# Redesigning a minibinder against a PhzF family protein

The target is a PhzF family phenazine biosynthesis protein from Actinomycetes, possibly just one domain of it.

Target sequence: MTSLPRHRPFAQVDVFSAEPCRGNPVAVVLDGSDLTDEQMARFARWTNLSETTFVLPPTSPDADYRLRIFTPDRELPFAGHPTLGSARAWLAAGNSPHTPVLVQECAAGLVRIHPSPDDDAALAF

Starting binder sequence: SREEEIEKLIDELIEELRKNKKPRYGFYPDPDLIYIAYIDKNGNVVVKARYEDDDGKEVDVERVSR

All structures and outcomes here come from computation, and none has been confirmed by experiment.

## 1. Arg50 to Leu

The first candidate replaces Arg50, in the binder's third strand, with Leu and is predicted to bind worse than the starting design. Arg50 lies against Trp46 on a target helix, whereas the Leu variant cannot be placed reliably on the target. Arginine offers an aromatic ring both a long carbon chain and a flat, charged tip, and the shorter Leu may be unable to stand in for them. The starting sequence remains the working design.

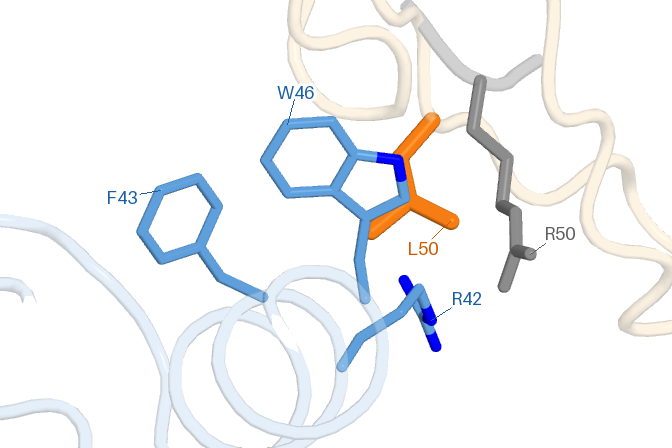
Arg50 to Leu near target Arg42, Phe43 and Trp46, with the old side chain in gray, the new one in orange and target residues in blue. Dashes in these pictures mark polar contacts in a single prediction; the discussion ignores those that don't recur across predictions.

## 2. Ala49 to Leu

Changing Ala49 to Leu, also in the binder's third strand, leaves predicted binding about the same. Ala only grazes the target's Trp46, and Leu does no more. Neighboring side chains in a strand point to opposite faces, so with binder Lys48 and Arg50 facing Trp46, the added bulk probably points away. Ala stays.

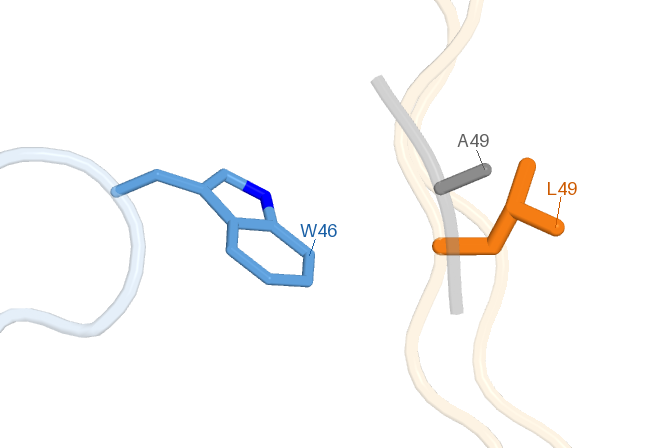
Ala49 to Leu beside target Trp46.

## 3. Phe27 to Tyr and Lys48 to Phe

Together, Phe27 to Tyr and Lys48 to Phe are disfavored by the calculation. In the working design, Phe27 of the first strand nestles against target Arg8, Leu35 and Phe43, while Lys48 of the third strand rests on target Trp46. The candidate has no dependable binding geometry. A hydroxyl may be unwelcome in the largely nonpolar site around Phe27, or a rigid ring may fit less well than the flexible Lys. The two effects cannot be separated, and neither substitution is kept.

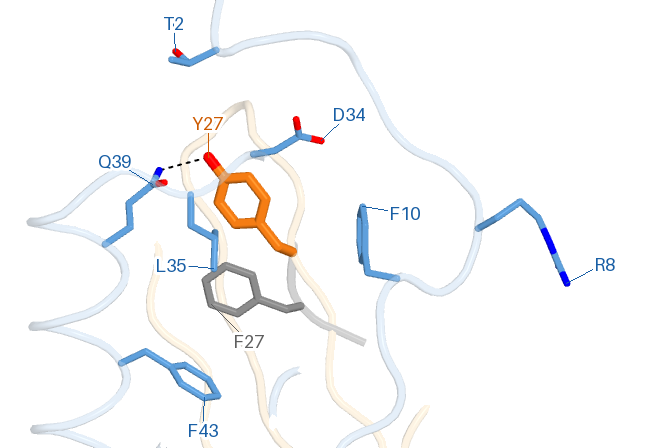
Phe27 to Tyr amid target residues including Arg8, Leu35, Gln39 and Phe43.

## 4. Tyr25 to Glu

With Glu in place of Tyr25 in its first strand, the binder is predicted to bind worse. The Tyr ring leans on Phe10 of a target strand; with Glu, the arrangement of the complex becomes uncertain. A plausible cause is the negative charge, which is costly to remove from water and set beside a nonpolar ring. The working design is unchanged.

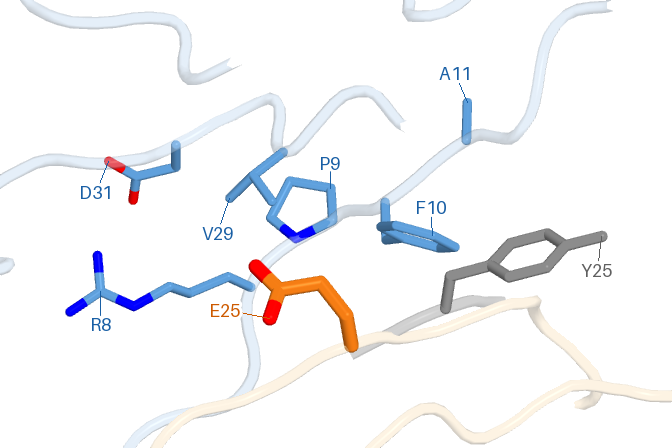
Tyr25 to Glu near target Arg8, Pro9, Phe10 and Val29, with the variant overlaid on the earlier design's pose.

## 5. Phe27 to Trp

On its own, Phe27 to Trp is neither favored nor disfavored by the calculation. The larger ring could in principle cover the same target residues as Phe, namely Arg8, Leu35 and Phe43. However, the model does not settle on a trustworthy placement for this candidate, so the tie is weak evidence that Trp fits. Phe is retained.

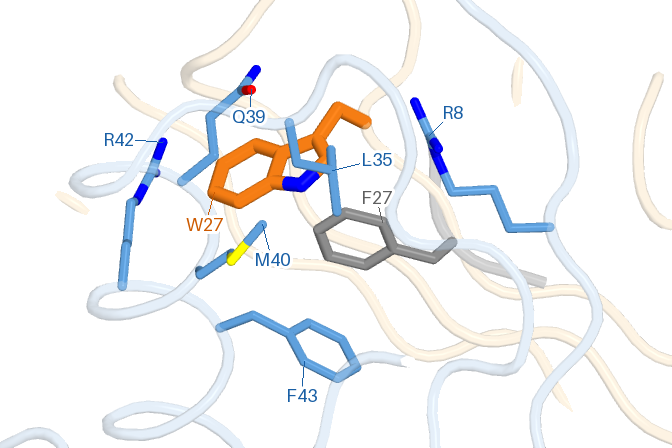
Phe27 to Trp near target Arg8, Leu35, Gln39 and Phe43, with the variant overlaid on the earlier design's pose.

## 6. Tyr51 to Glu

The calculation disfavors Tyr51 to Glu in the binder's third strand. Tyr51 has no consistent contact with the target, yet the Glu variant lacks a reliable bound position, so the contacts do not explain the result. Tyr may support the binder's own fold, as aromatic residues often do in sheets. The substitution is dropped.

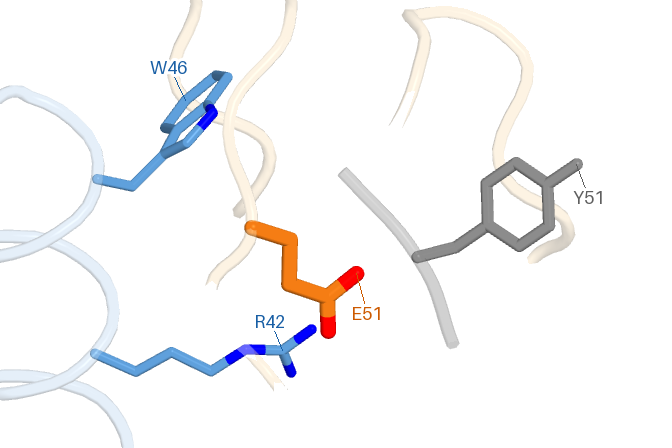
Tyr51 to Glu with target Arg42 and Trp46, the variant overlaid on the earlier design's pose.

## 7. Pro29 to Gln and Asp60 to Tyr

This candidate combines Pro29 to Gln with Asp60 to Tyr, and it is predicted to bind worse. In the working design, the backbone of Pro29, in a loop, hydrogen-bonds to target Gln39, and Asp60, in the fourth strand, hydrogen-bonds to target Trp46. After the change, the placement is too uncertain to read contacts from. Losing proline could loosen the loop, and losing Asp removes a good acceptor for the tryptophan's NH. Either could be responsible, and both original residues stay.

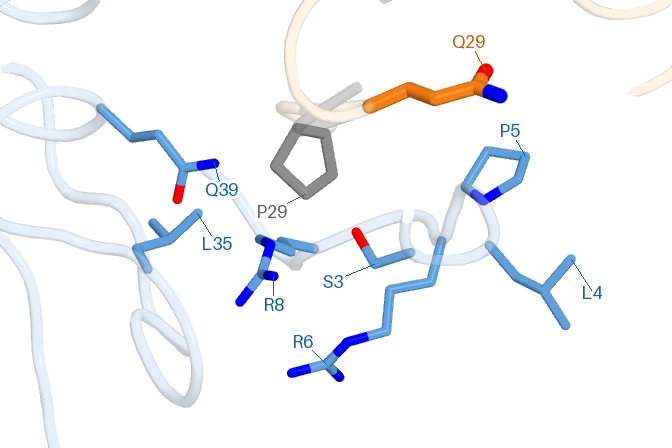
Pro29 to Gln near target residues including Pro5, Arg8, Leu35 and Gln39.

## 8. Tyr28 to Leu

Tyr28 to Leu, in the binder's first strand, makes little difference to predicted binding. Tyr lies across Pro5 and Arg6 in the loop near the target's N-terminus, while Leu touches only Pro5. The Arg6 contact therefore seems to contribute little. The working design keeps Tyr.

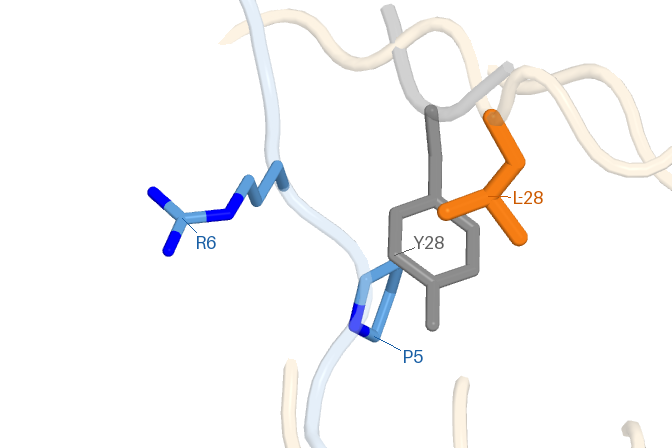
Tyr28 to Leu beside target Pro5 and Arg6.

## 9. Arg50 to Ile

Substituting Ile for binder Arg50 is disfavored by the calculation. As with Leu, a complex in which Arg rests on target Trp46 gives way to one with no well-defined placement. Ile generally suits strands, but that is not enough here. The two results suggest that this position needs arginine's reach or polarity, which a compact hydrocarbon lacks. Arg stays.

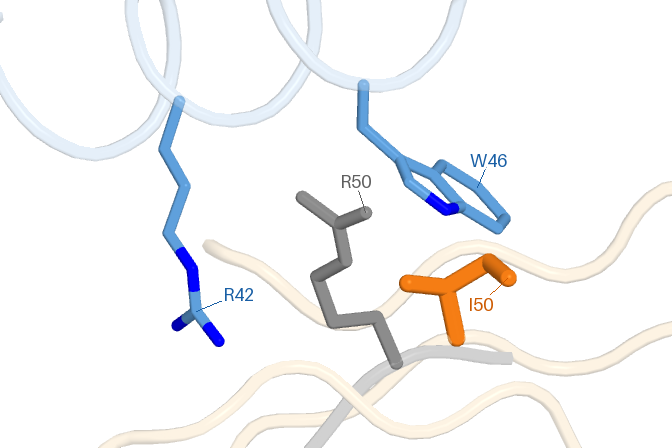
Arg50 to Ile near target Arg42 and Trp46, with the variant overlaid on the earlier design's pose.

## 10. Asp30 to Ser

Predicted binding is essentially unchanged when Asp30, in the loop after the binder's first strand, becomes Ser. Asp brushes target Gln39, and Ser brushes target Arg42 instead. Neither is closely engaged, which may be why removing the charge matters so little. The substitution is not adopted.

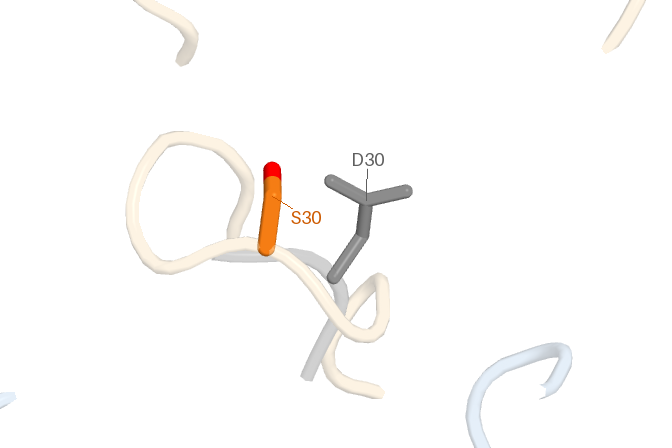
Asp30 to Ser, with the old binder overlaid on the new pose and no target residue near enough to draw.

## 11. Tyr28 to Asn

Tyr28 to Asn comes out about level with the working design in the calculation. Like Leu, Asn keeps the contact with target Pro5 and gives up Arg6. Nearby, binder Gly26 gains a backbone-to-backbone hydrogen bond with target Arg8, without a clear net benefit. Since aromatic, aliphatic and polar residues all fare alike, position 28 appears permissive. Tyr remains.

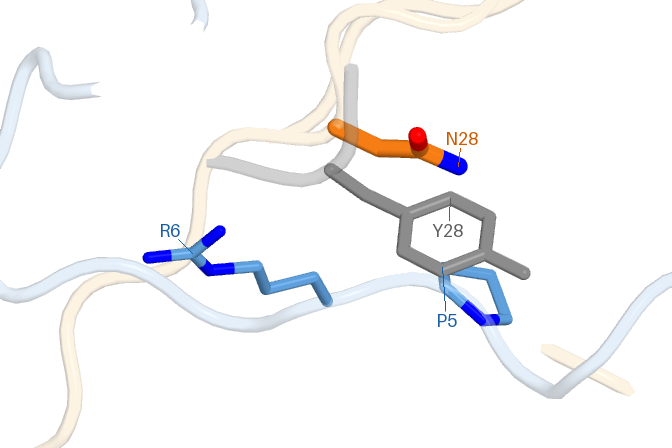
Tyr28 to Asn beside target Pro5 and Arg6.

## 12. Ile34 to Phe

Replacing Ile34 with Phe in the binder's second strand gives a candidate that is predicted to bind better. Both side chains sit against Arg42, Phe43 and Trp46 on the target helix. With the partners unchanged, the gain probably lies in the quality of the fit: a broad, flat ring can cover more of the aromatic residues and lie along the arginine. This candidate becomes the working design.

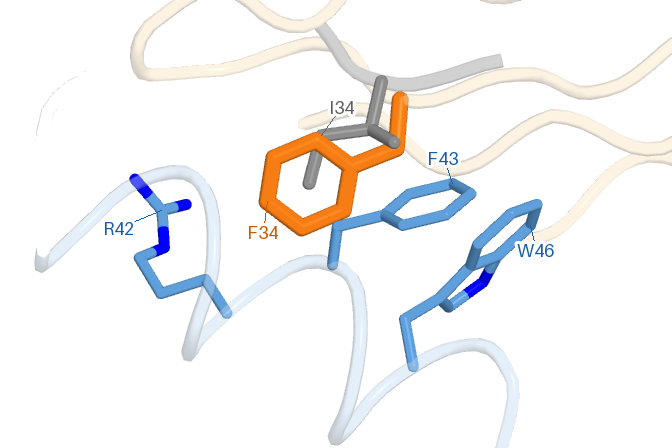
Ile34 to Phe against target Arg42, Phe43 and Trp46.

## 13. Tyr25 to Ala

Tyr25 to Ala is strongly favored by the calculation. In the working design, which now carries Phe34, Tyr25 rests on target His7 rather than Phe10. Ala instead tucks against Phe10, and its backbone hydrogen-bonds to that of target Arg8. Binder Pro23 also gains a backbone-to-backbone hydrogen bond, with target Phe10.

This is the pattern of two strands pairing along their edges. The bulky Tyr probably holds the chains apart, while a methyl group lets them close and still offers Phe10 a nonpolar surface. That reading also fits the earlier result with Glu, which is both longer than Ala and charged. Ala25 joins Phe34 in the working design.

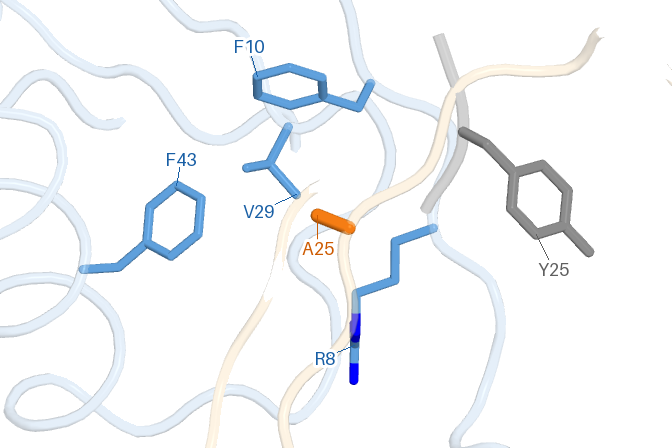
Tyr25 to Ala near target Arg8, Phe10, Val29 and Phe43, with the old binder overlaid on the new pose.

## 14. Ala49 to Ile and Glu52 to Leu

The candidate carrying both Ala49 to Ile and Glu52 to Leu, in the binder's third strand, is predicted to bind better. Ile49 only skims target Trp46, as Ala did. Glu52 has a marginal contact with target Arg42, and Leu52 has no consistent contact at all, so the interface does not explain the gain. The pair may stabilize the binder's sheet; Ile favors strands more than either Ala or the Leu tried earlier at 49. Neither substitution can be credited alone, and both are carried forward.

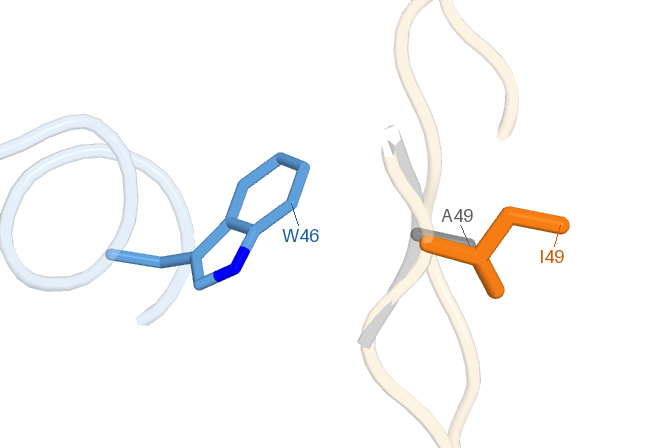
Ala49 to Ile beside target Trp46.

## 15. Lys22 to Tyr

The calculation disfavors Lys22 to Tyr, in the loop leading into the binder's first strand. Neither side chain makes lasting contact with the target, but nearby binder Arg24 loses its hydrogen bond to target His7. The effect looks indirect, perhaps a shift in the loop next to the paired strands, and the lost bond may be only a symptom. Lys stays.

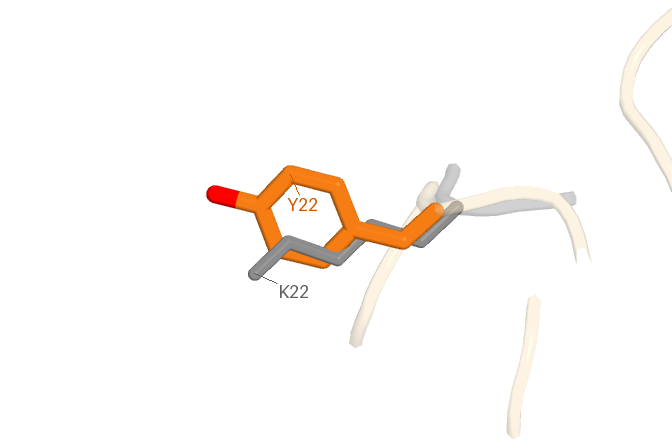
Lys22 to Tyr, with no target residue near enough to draw.

## 16. Ile36 to Val

Trimming Ile36 to Val in the binder's second strand leaves predicted binding about where it was. Val touches target Phe10, Phe43 and Trp46, just as Ile does. Elsewhere, binder Tyr38 comes to rest on target Phe10, and binder Arg24 hydrogen-bonds to the backbone of target Pro5. These additions may offset the smaller side chain, but they bring no overall gain, and Ile is kept.

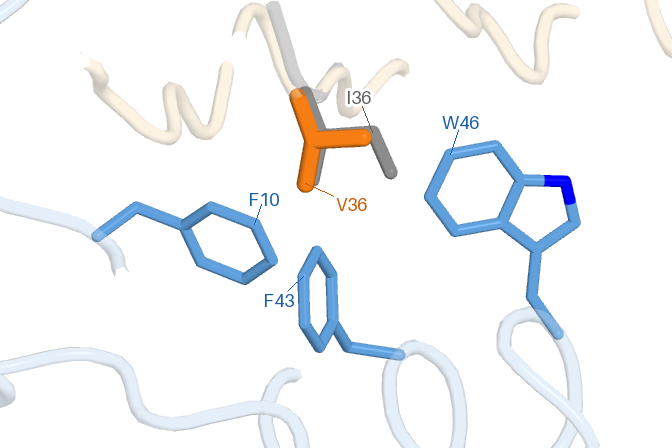
Ile36 to Val against target Phe10, Phe43 and Trp46.

## 17. Ile36 to Tyr

Enlarging Ile36 to Tyr is likewise neutral in the calculation. The ring meets the same target residues, Phe10, Phe43 and Trp46. This aromatic patch seems to accept a range of sizes at position 36, provided the side chain offers a nonpolar surface. The working design retains Ile.

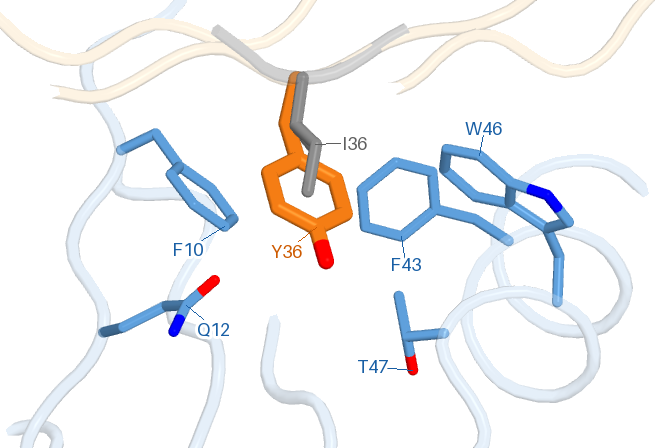
Ile36 to Tyr near target Phe10, Gln12, Phe43, Trp46 and Thr47.

## 18. Arg24 to Ile

With Arg24 changed to Ile in its first strand, the binder is predicted to bind better. Arg both touches target His7 and hydrogen-bonds to it; Ile keeps the packing without the bond. Binder Glu12, in the helix, also gains a contact with target Leu4. The branched Ile may steady the strand that pairs with the target, and it removes a positive charge near an arginine-rich target segment. The hydrogen bond to His7 appears dispensable, and the substitution is kept.

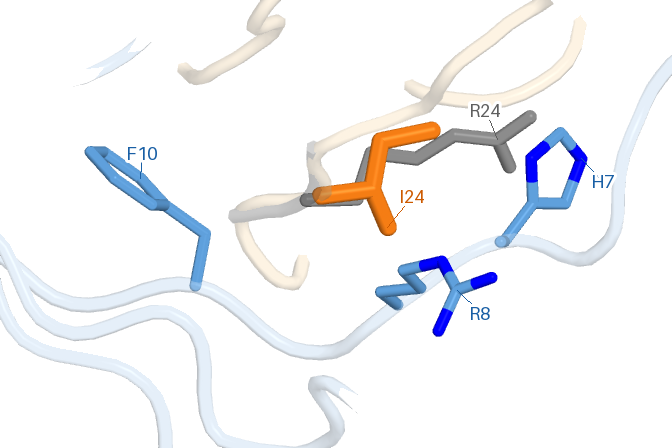
Arg24 to Ile near target His7, Arg8 and Phe10.

## What the predictions favor for this target

The best design overall carries Arg24 to Ile, Tyr25 to Ala, Ile34 to Phe, Ala49 to Ile and Glu52 to Leu. It is predicted to bind far better than the starting design, and its interface is modelled with confidence.

Final binder sequence: SREEEIEKLIDELIEELRKNKKPIAGFYPDPDLFYIAYIDKNGNVVVKIRYLDDDGKEVDVERVSR

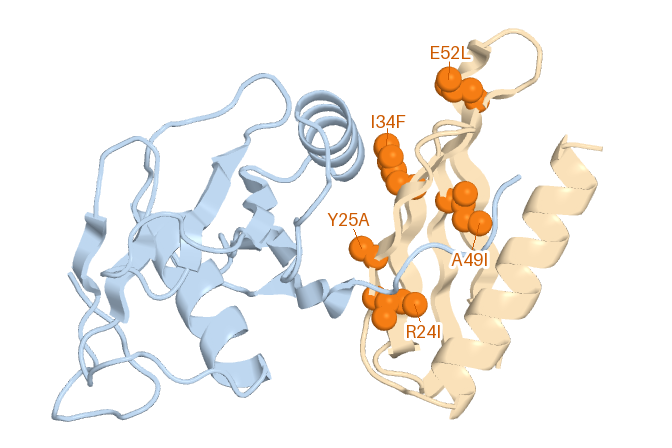
The final complex, with the target in pale blue, the binder in pale orange and side chains that differ from the start as orange spheres.

The predictions favor a binder that pairs its backbone with the target strand at Arg8 and Phe10, here through binder Ala25 and Pro23. Position 25 does best with small, nonpolar Ala, and position 24 prefers Ile to Arg beside target His7.

They also favor nonpolar cover for the target's Phe10, Phe43 and Trp46. Binder position 34 prefers Phe to Ile, position 36 accepts Ile, Val or Tyr, and Phe27 spans target Arg8, Leu35 and Phe43. Around this core, binder Lys48 and Arg50 rest on target Trp46, Asp60 hydrogen-bonds to it, and Asp32 forms a salt bridge with target Arg42. The binder's helix and nearby residues, including the tolerant position 28, meet the target's N-terminal segment.

The calculation argues against bulk or negative charge at binder position 25, and against Leu or Ile at 50, even though Arg50 ends up near the like-charged target Arg42. The paired substitutions at 27 and 48, and at 29 and 60, are also best avoided. Finally, residues without steady target contact still need care: the predictions favor Ile49 together with Leu52, and disfavor Tyr at 22 and Glu at 51.